# Side-chain choices for a minibinder against a SnoaL-like protein

This site on a SnoaL-like domain-containing protein from Rhodobacterales mixes aliphatic side chains with charged residues, mostly acidic, and the polar backbone of neighboring strands. The chemical problem is to cover the hydrophobic surface without leaving polar groups buried and unpaired.

Target sequence: MDYDAFAIAWEAAWNSHDLDRILGHYAEDVVFRSQKAMRLVGHGELHGKAALCAYWSRALEAQPDLSFIVVDVLHGHGMMVITYRNQRDVLAAETLRFGADGLVVEASACHKP

Starting minibinder, 89 residues: SREETKRQILELLAIYARFVERAQARLRELEAAADQGADPGEVARARALFDAASSAYGTLLQKIKDGTLTPFEIRQRRAQLAFFRRVSQ

A model of the two together, with the target as the first chain:
């Protein structure tokens, strides 16, 4: 798996605001963790693509100017970290762990305080 | 100023257009070599770069047409291109 290619596609998917394109990177049984999810939908740990879809749909509706720029890509073993800045220049990172099919099975979004 | 912003937009358009052209040329080169054992990861990266850069260029043109491109977005697009250049090496 080429992690740089993944990060390029991930950035483009988010900047398209096409939810199906974004979700296409994630497994049906994904576990996703985010403090922003806690604040927006009342759960900081989301299980399954349906829960993730509901959260990200609300996030995109709330932020029509959402835009991510990848800063760096860290390569791990069966995982990667994408560091990025959002439309308000806030530094963030997403950890991504991959299943055997190349889909994300576990991820956490982390933001600079 | 409006004049400085317009100049920055024209520069950004030119830089993006040149990058798209180079990314397309690189992708064509690697696709021509795919039957000869080209690295699948390198092909995937070149395709991702061309697709992403082309899409970003189209979005940039649309935002210019709509009058919605801000000075902050100009800086973000320059940063995006810097990322594309780093991974294209």
């Amino acid at each position: 798996m080429d992690y740089d290619a993944f990060a390029i596609a991930w950035e483009a998917a988010w900047n398209s605001h096409d939810l199906d394109r974004i979700l296409g990177h994630y497994a049906e049984d994904v576990v996703f963790r985010s403090q922003k999810a806690m604040r927006l939908v009342g759960h900081g740990e989301l299980h399954g693509k349906a829960a993730l879809c509901a959260y990200w749909s609300r996030a995109l509706e709330a932020q029509p100017d959402l835009s991510f720029i990848v800063v760096d890509v860290l390569h791990g073993h069966g995982m990667m970290v994408i560091t990025y800045r959002n439309q308000r220049d806030v530094l963030a990172a997403e950890t991504l762990r991959f299943g055997a099919d190349g889909l994300v099975v576990e991820a956490s979004a982390c933001h600079k305080p | 100023s409006r004049e400085e912003t317009k100049r920055q937009i024209l520069e950004l358009l030119a830089i993006y257009a040149r990058f798209v052209e180079r990314a397309q040329a690189r992708l064509r080169e690697l696709e021509a070599a795919a039957d000869q054992g080209a690295d699948p990861g390198e092909v995937a990266r070149a395709r991702a770069l061309f697709d992403a850069a082309s899409s970003a260029y189209g979005t940039l043109l649309q935002k210019i047409k709509d009058g919605t491109l801000t000075p902050f977005e100009i800086r973000q697009r320059r940063a995006q291109l810097a990322f594309f250049r780093r991974v294209s090496q």

All complexes described here are computed models, and the outcomes drawn from them are predictions, not measurements.

At the start, binder helix 2 sets Arg45, Ala48 and Leu49 against the target's N-terminal region, around Asp2, Ala5 and Ile8. Binder helix 3 runs from Phe72, beside target Gln87 and Asp89, along the target strand spanning Ile69 to Val73, and on to binder Val87, beside target Asp4 and Ile8. This design serves as the current lead until a variant outranks it.

## Trial 1: R45S

The modelled interaction gets weaker with R45S, in helix 2. Binder Arg45 lies against target Asp2, a loop residue, and forms a salt bridge with it. Serine has neither the charge nor the reach, which probably explains the loss, although the variant cannot be placed reliably on the target.

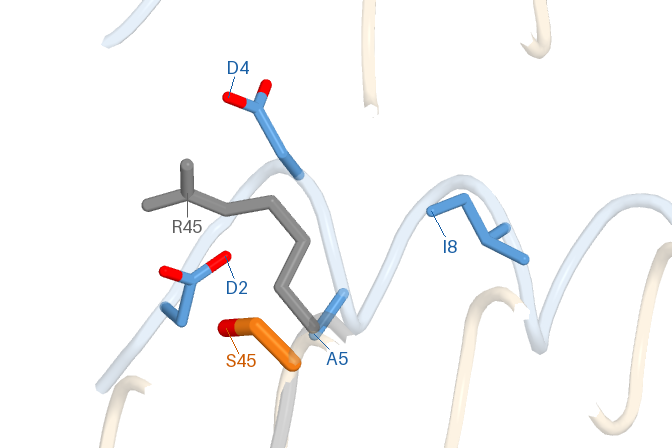
R45S laid onto the earlier pose, with the old side chain gray, the new one orange, and target Asp2, Asp4, Ala5 and Ile8 blue. Throughout, dashed lines are the polar contacts of just the one model drawn; the text goes by what most predictions agree on, which may be fewer bonds.

## Trial 2: F84P

F84P, in helix 3, is predicted to be deleterious. Binder Phe84 only grazes target Ile8 and Glu11; proline makes no lasting contact, and the binder adopts a different pose. Proline lacks a backbone hydrogen-bond donor, so it may distort the helix.

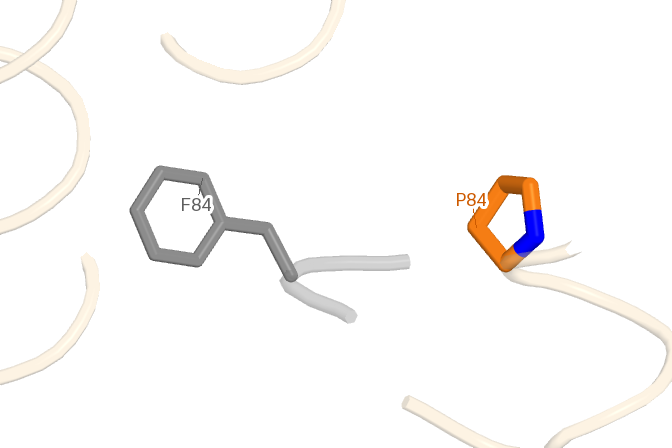
F84P with the old binder laid onto the new pose and no target residue close enough to draw.

## Trial 3: A52E

The calculation disfavors A52E. Binder Ala52, in helix 2, lightly brushes target Ile8 and Ala12, whereas glutamate finds no steady partner and the binder sits differently. A larger, charged side chain plausibly suits this nonpolar patch poorly.

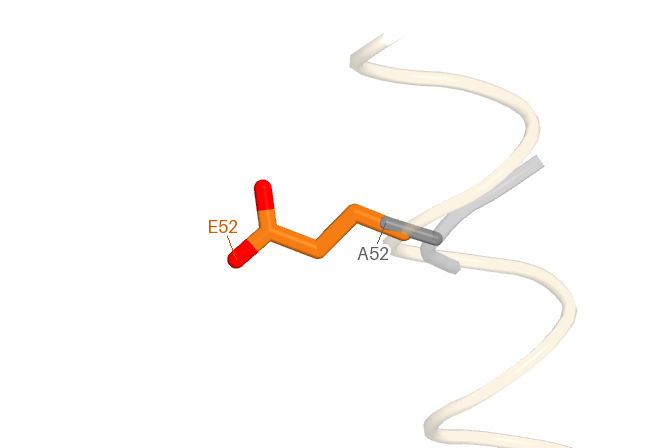
A52E with the old binder superposed on the new pose and no target residue within drawing range.

## Trial 4: R45A

R45A weakens the modelled interaction. Alanine cannot reproduce binder Arg45's salt bridge to target Asp2, and the variant's placement is uncertain. Since helix-friendly alanine and polar serine both fall short, the missing long, cationic side chain is the likely common cause.

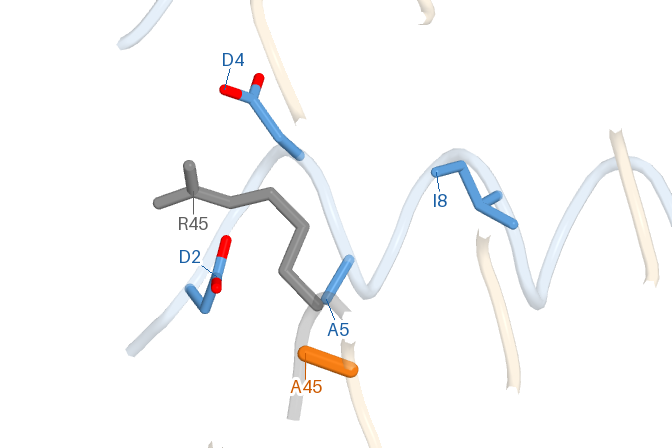
R45A beside target Asp2, Asp4, Ala5 and Ile8.

## Trial 5: A48F

A48F is strongly disfavored by the calculation. The methyl group of binder Ala48 nestles against Ala5 and Ile8 on a target helix. With phenylalanine, no dependable arrangement emerges, suggesting that the helices approach too closely here to admit a ring.

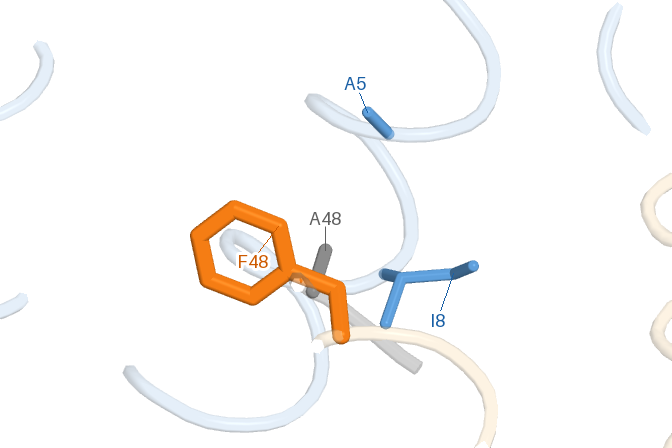
A48F beside target Ala5 and Ile8.

## Trial 6: V87F

With V87F, the modelled interaction gets weaker. Binder Val87, in helix 3, rests against target Asp4 and Ile8, while the variant has no well-defined position. Both side chains are hydrophobic, so size or shape is the more likely difficulty. The starting design remains the current lead.

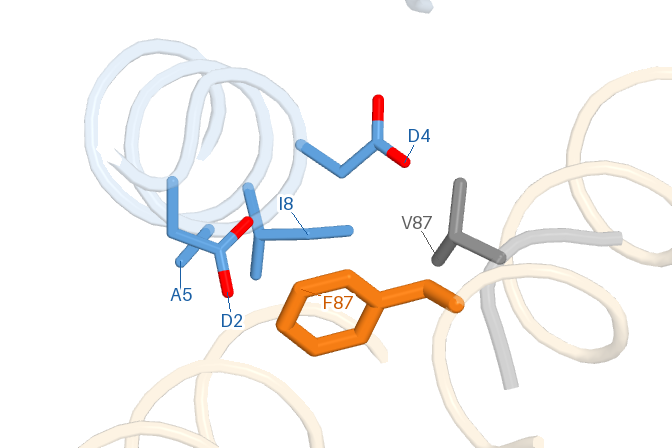
V87F beside target Asp2, Asp4, Ala5 and Ile8.

## Trial 7: F84Y

F84Y makes the modelled interaction much stronger and is carried into the current lead. Where binder Phe84 skims target Ile8 and Glu11, tyrosine lies against Glu11 and hydrogen-bonds to it. The only added group is a hydroxyl, so the gain probably comes from offering that carboxylate a well-placed donor.

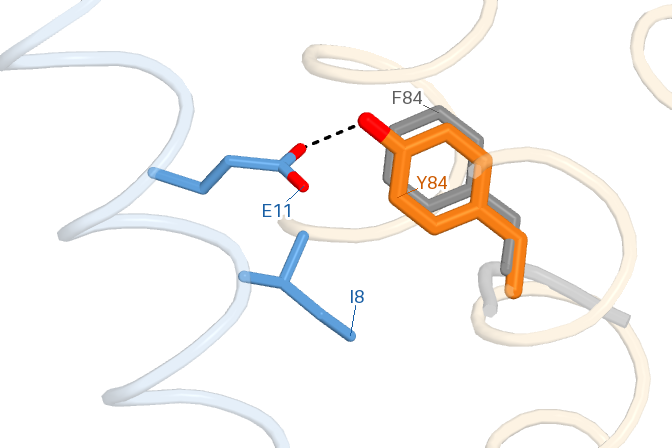
F84Y beside target Ile8 and Glu11.

## Trial 8: Q80G

Q80G is predicted to be strongly deleterious. Binder Gln80, in helix 3, hydrogen-bonds to target Glu11 and lies against both Glu11 and Ile69. Glycine merely grazes target Val70 and Val71. The pose shifts: binder Phe19 and Phe83 gain contacts, but binder Arg45 and Ala48 lose target Asp2 and Ala5, respectively. The glutamine appears to help position the whole interface.

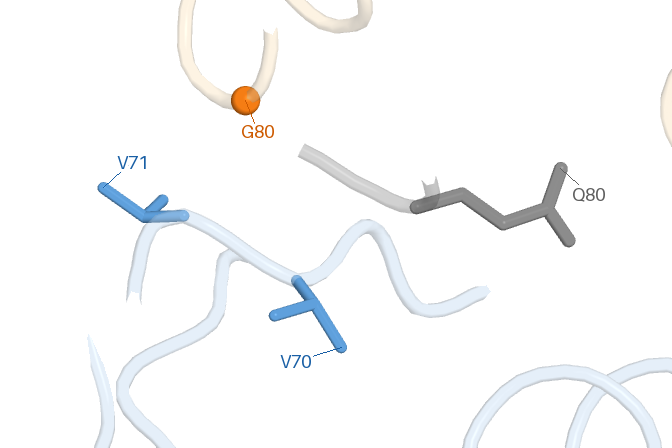
Q80G near target Val70 and Val71, with the old binder laid onto the new pose.

## Trial 9: Q80N

The modelled interaction gets much weaker with Q80N. Asparagine keeps the amide but is one methylene shorter. It still touches target Ile69, yet hydrogen-bonds to the backbone of target Val70 in place of Glu11. The binder shifts, making new contacts elsewhere but again giving up those from Arg45 to target Asp2 and from Ala48 to target Ala5. Reach seems to matter alongside polarity.

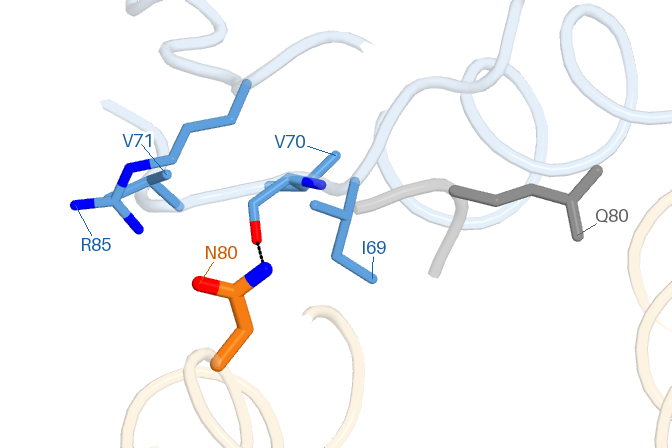
Q80N near target Ile69, Val70, Val71 and Arg85, with the old binder laid onto the new pose.

## Trial 10: Y84N

The calculation strongly disfavors Y84N. Binder Tyr84 gives target Glu11 both a ring surface and a hydrogen bond, while the asparagine variant has no reliable placement. Asparagine can donate hydrogen bonds too, but is probably too short to do so here.

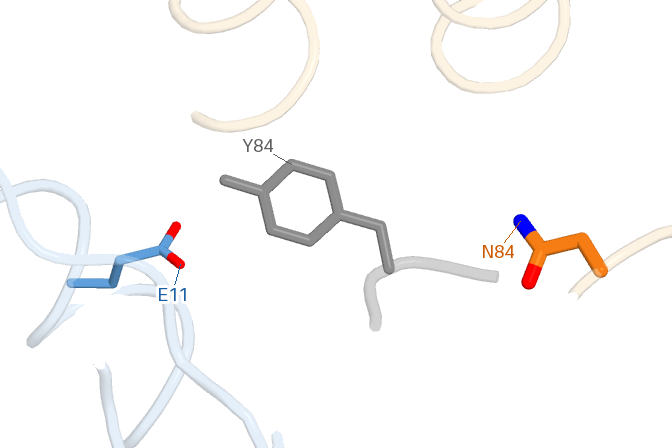
Y84N laid onto the earlier pose, beside target Glu11.

## Trial 11: L49Y

L49Y, in helix 2, is predicted to be deleterious. Binder Leu49 contacts target Ile8, whereas tyrosine meets target Ala5 in a shifted pose. Despite gains elsewhere, binder Arg45 loses its salt bridge to target Asp2, and binder Ala48 leaves target Ala5. The larger ring may push helix 2 out of position.

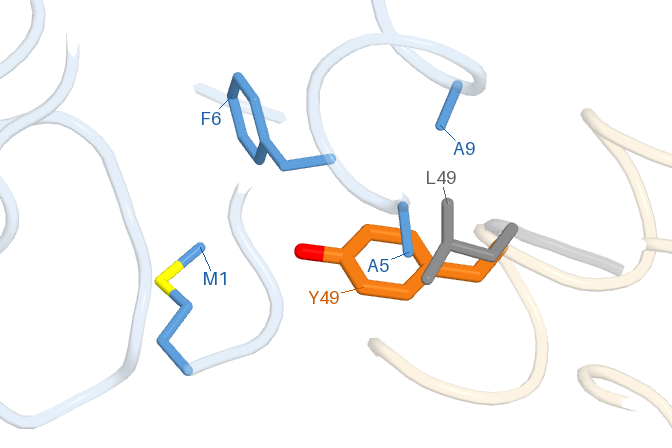
L49Y near target Met1, Ala5, Phe6 and Ala9, with the old binder laid onto the new pose.

## Trial 12: S55E

S55E is predicted to be beneficial and joins F84Y in the current lead. Binder Ser55, in helix 2, has no consistent partner, but glutamate forms a salt bridge with Arg21 on a target helix. Binder Arg45 also gains contact with target Asp4. The new charge pair probably drives the gain, showing how an acid can suit a mostly acidic site when its local partner is basic.

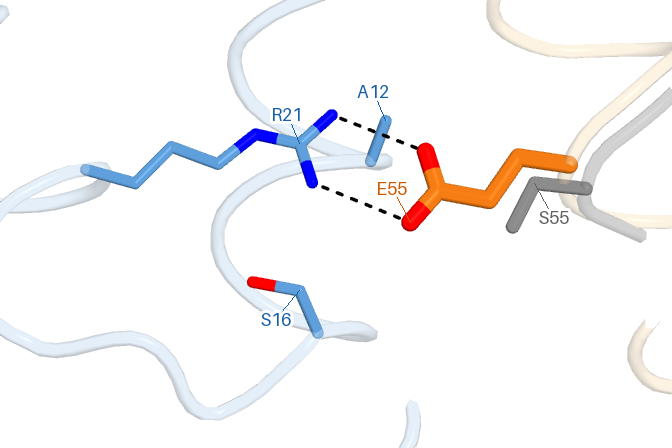
S55E beside target Ala12, Ser16 and Arg21.

## Trial 13: A44E

A44E is predicted to be neutral and is not carried forward. Binder Ala44, in helix 2, just brushes target Ala5. Glutamate contacts target Asp2 and Ala5 and hydrogen-bonds to the Asp2 backbone. These additions bring no clear advantage, perhaps because desolvation or nearby negative charge offsets them.

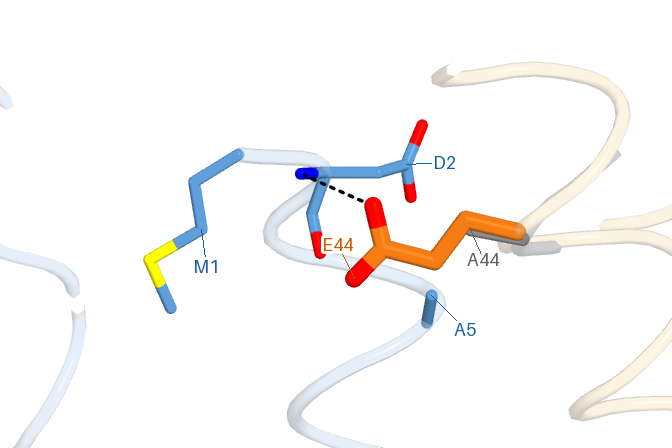
A44E beside target Met1, Asp2 and Ala5.

## Trial 14: R86Y

R86Y makes the modelled interaction much weaker. Binder Arg86, in helix 3, hydrogen-bonds to the backbone of target Val71, while tyrosine keeps no stable contact. A flexible arginine can presumably steer its donors toward this strand in a way that a rigid ring cannot.

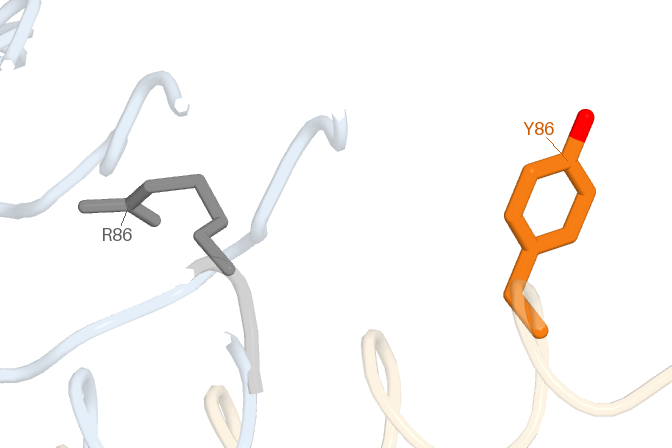
R86Y with the old binder laid onto the new pose and no target residue near enough to show.

## Trial 15: D51I

The calculation favors D51I, which is added to the current lead. Binder Asp51, in helix 2, has no steady contact, and isoleucine only grazes target Arg21. Binder Tyr84 renews its close packing against target Glu11, while binder Arg45 and Phe83 lose touch with target Asp4 and Ile8, respectively. These contacts do not readily explain the gain; removing a negative charge near an acidic target is one possibility.

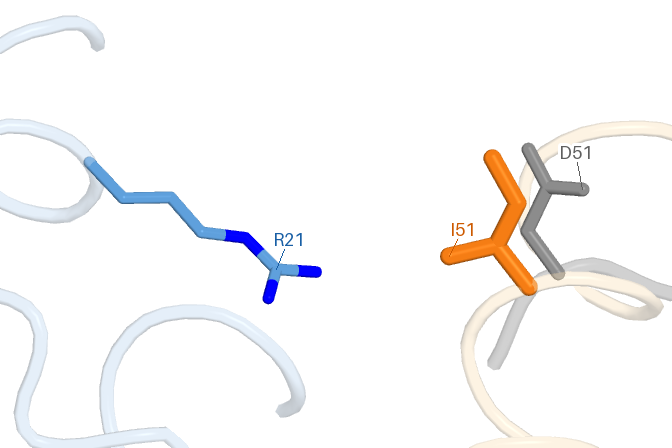
D51I beside target Arg21.

## Trial 16: Q80I

Q80I is strongly disfavored by the calculation. Isoleucine preserves binder Gln80's contact with target Ile69 but cannot hydrogen-bond to target Glu11. As the pose shifts, binder Arg45 and Phe72 lose packing against target Asp2 and Asp89, and binder Gln76 loses its hydrogen bond to the backbone of target Asn86. Glycine, asparagine and isoleucine all forfeit the Glu11 bond, making that a likely shared cause.

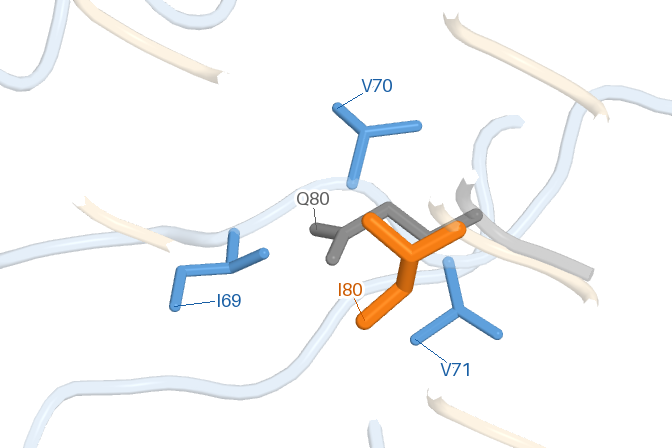
Q80I near target Ile69, Val70 and Val71, with the old binder laid onto the new pose.

## Trial 17: F83Y

The modelled interaction is essentially unchanged by F83Y, so the current lead keeps phenylalanine. Binder Phe83, in helix 3, covers target Val70 and Val73. Tyrosine keeps Val70, trades Val73 for target Ile8 and hydrogen-bonds to target Asp4. Binder Arg45 and Arg86 gain salt bridges to target Asp4 and Asp72, while binder Val87 loses target Ile8. Polar gains and packing losses may cancel.

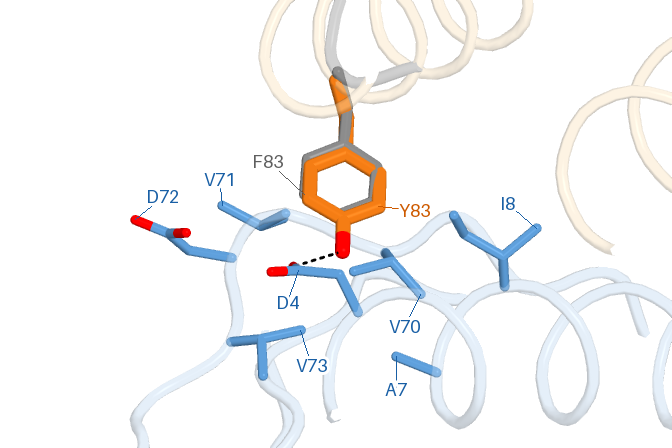
F83Y among target residues including Asp4, Ile8, Val70, Asp72 and Val73.

## Trial 18: E55D

E55D is predicted to be deleterious, and glutamate stays. Either acid at binder position 55 forms a salt bridge with target Arg21, so the contacts alone do not explain the difference. Aspartate's shorter reach or lower helix propensity may be responsible.

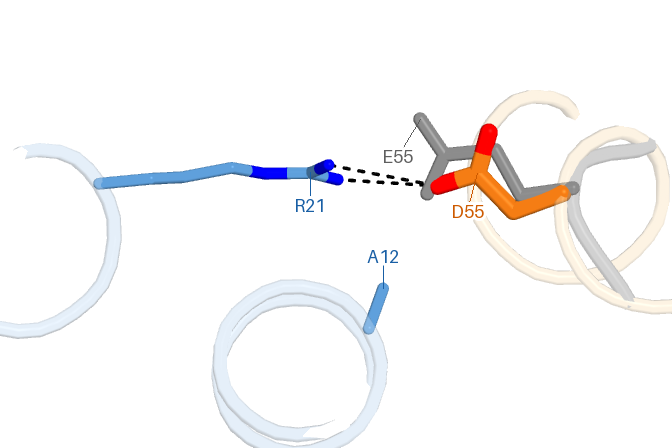
E55D beside target Ala12 and Arg21.

## The design with D51I, S55E and F84Y

The best design overall carries D51I, S55E and F84Y. Its modelled interaction is much stronger than that of the starting design, and its interface is predicted with confidence.

Final sequence: SREETKRQILELLAIYARFVERAQARLRELEAAADQGADPGEVARARALFIAASEAYGTLLQKIKDGTLTPFEIRQRRAQLAFYRRVSQ

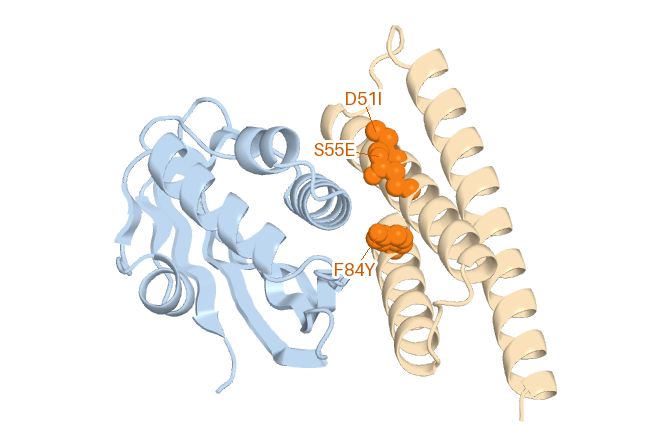
The whole final complex, with the target pale blue, the binder pale orange and the side chains from D51I, S55E and F84Y as orange spheres.

## What this target wants from a binder

The predictions favor polar side chains long enough to reach specific partners. On binder helix 3, Gln80 and Tyr84 both hydrogen-bond to target Glu11, and Arg86 reaches the backbone of target Val71. On binder helix 2, Arg45 pairs with target Asp2, and Glu55 with target Arg21. Isoleucine is preferred to aspartate at binder position 51, for uncertain reasons.

Around target Ile8, the calculation favors compact aliphatic residues: binder Ala48, Leu49 and Val87. Binder position 83 accepts phenylalanine or tyrosine over the target strand. Binder Phe72 and Gln76 hold contacts near target Asn86 to Asp89, though neither is tested by substitution.

In the binder, the predictions argue against aromatic rings at positions 48, 49, 86 and 87, glutamate at 52, proline at 84, and shorter side chains at 45, 55, 80 and 84. An added hydrogen bond does not by itself raise predicted affinity, as positions 44 and 83 show; the favored polar substitutions reach a complementary partner while leaving the surrounding packing in place.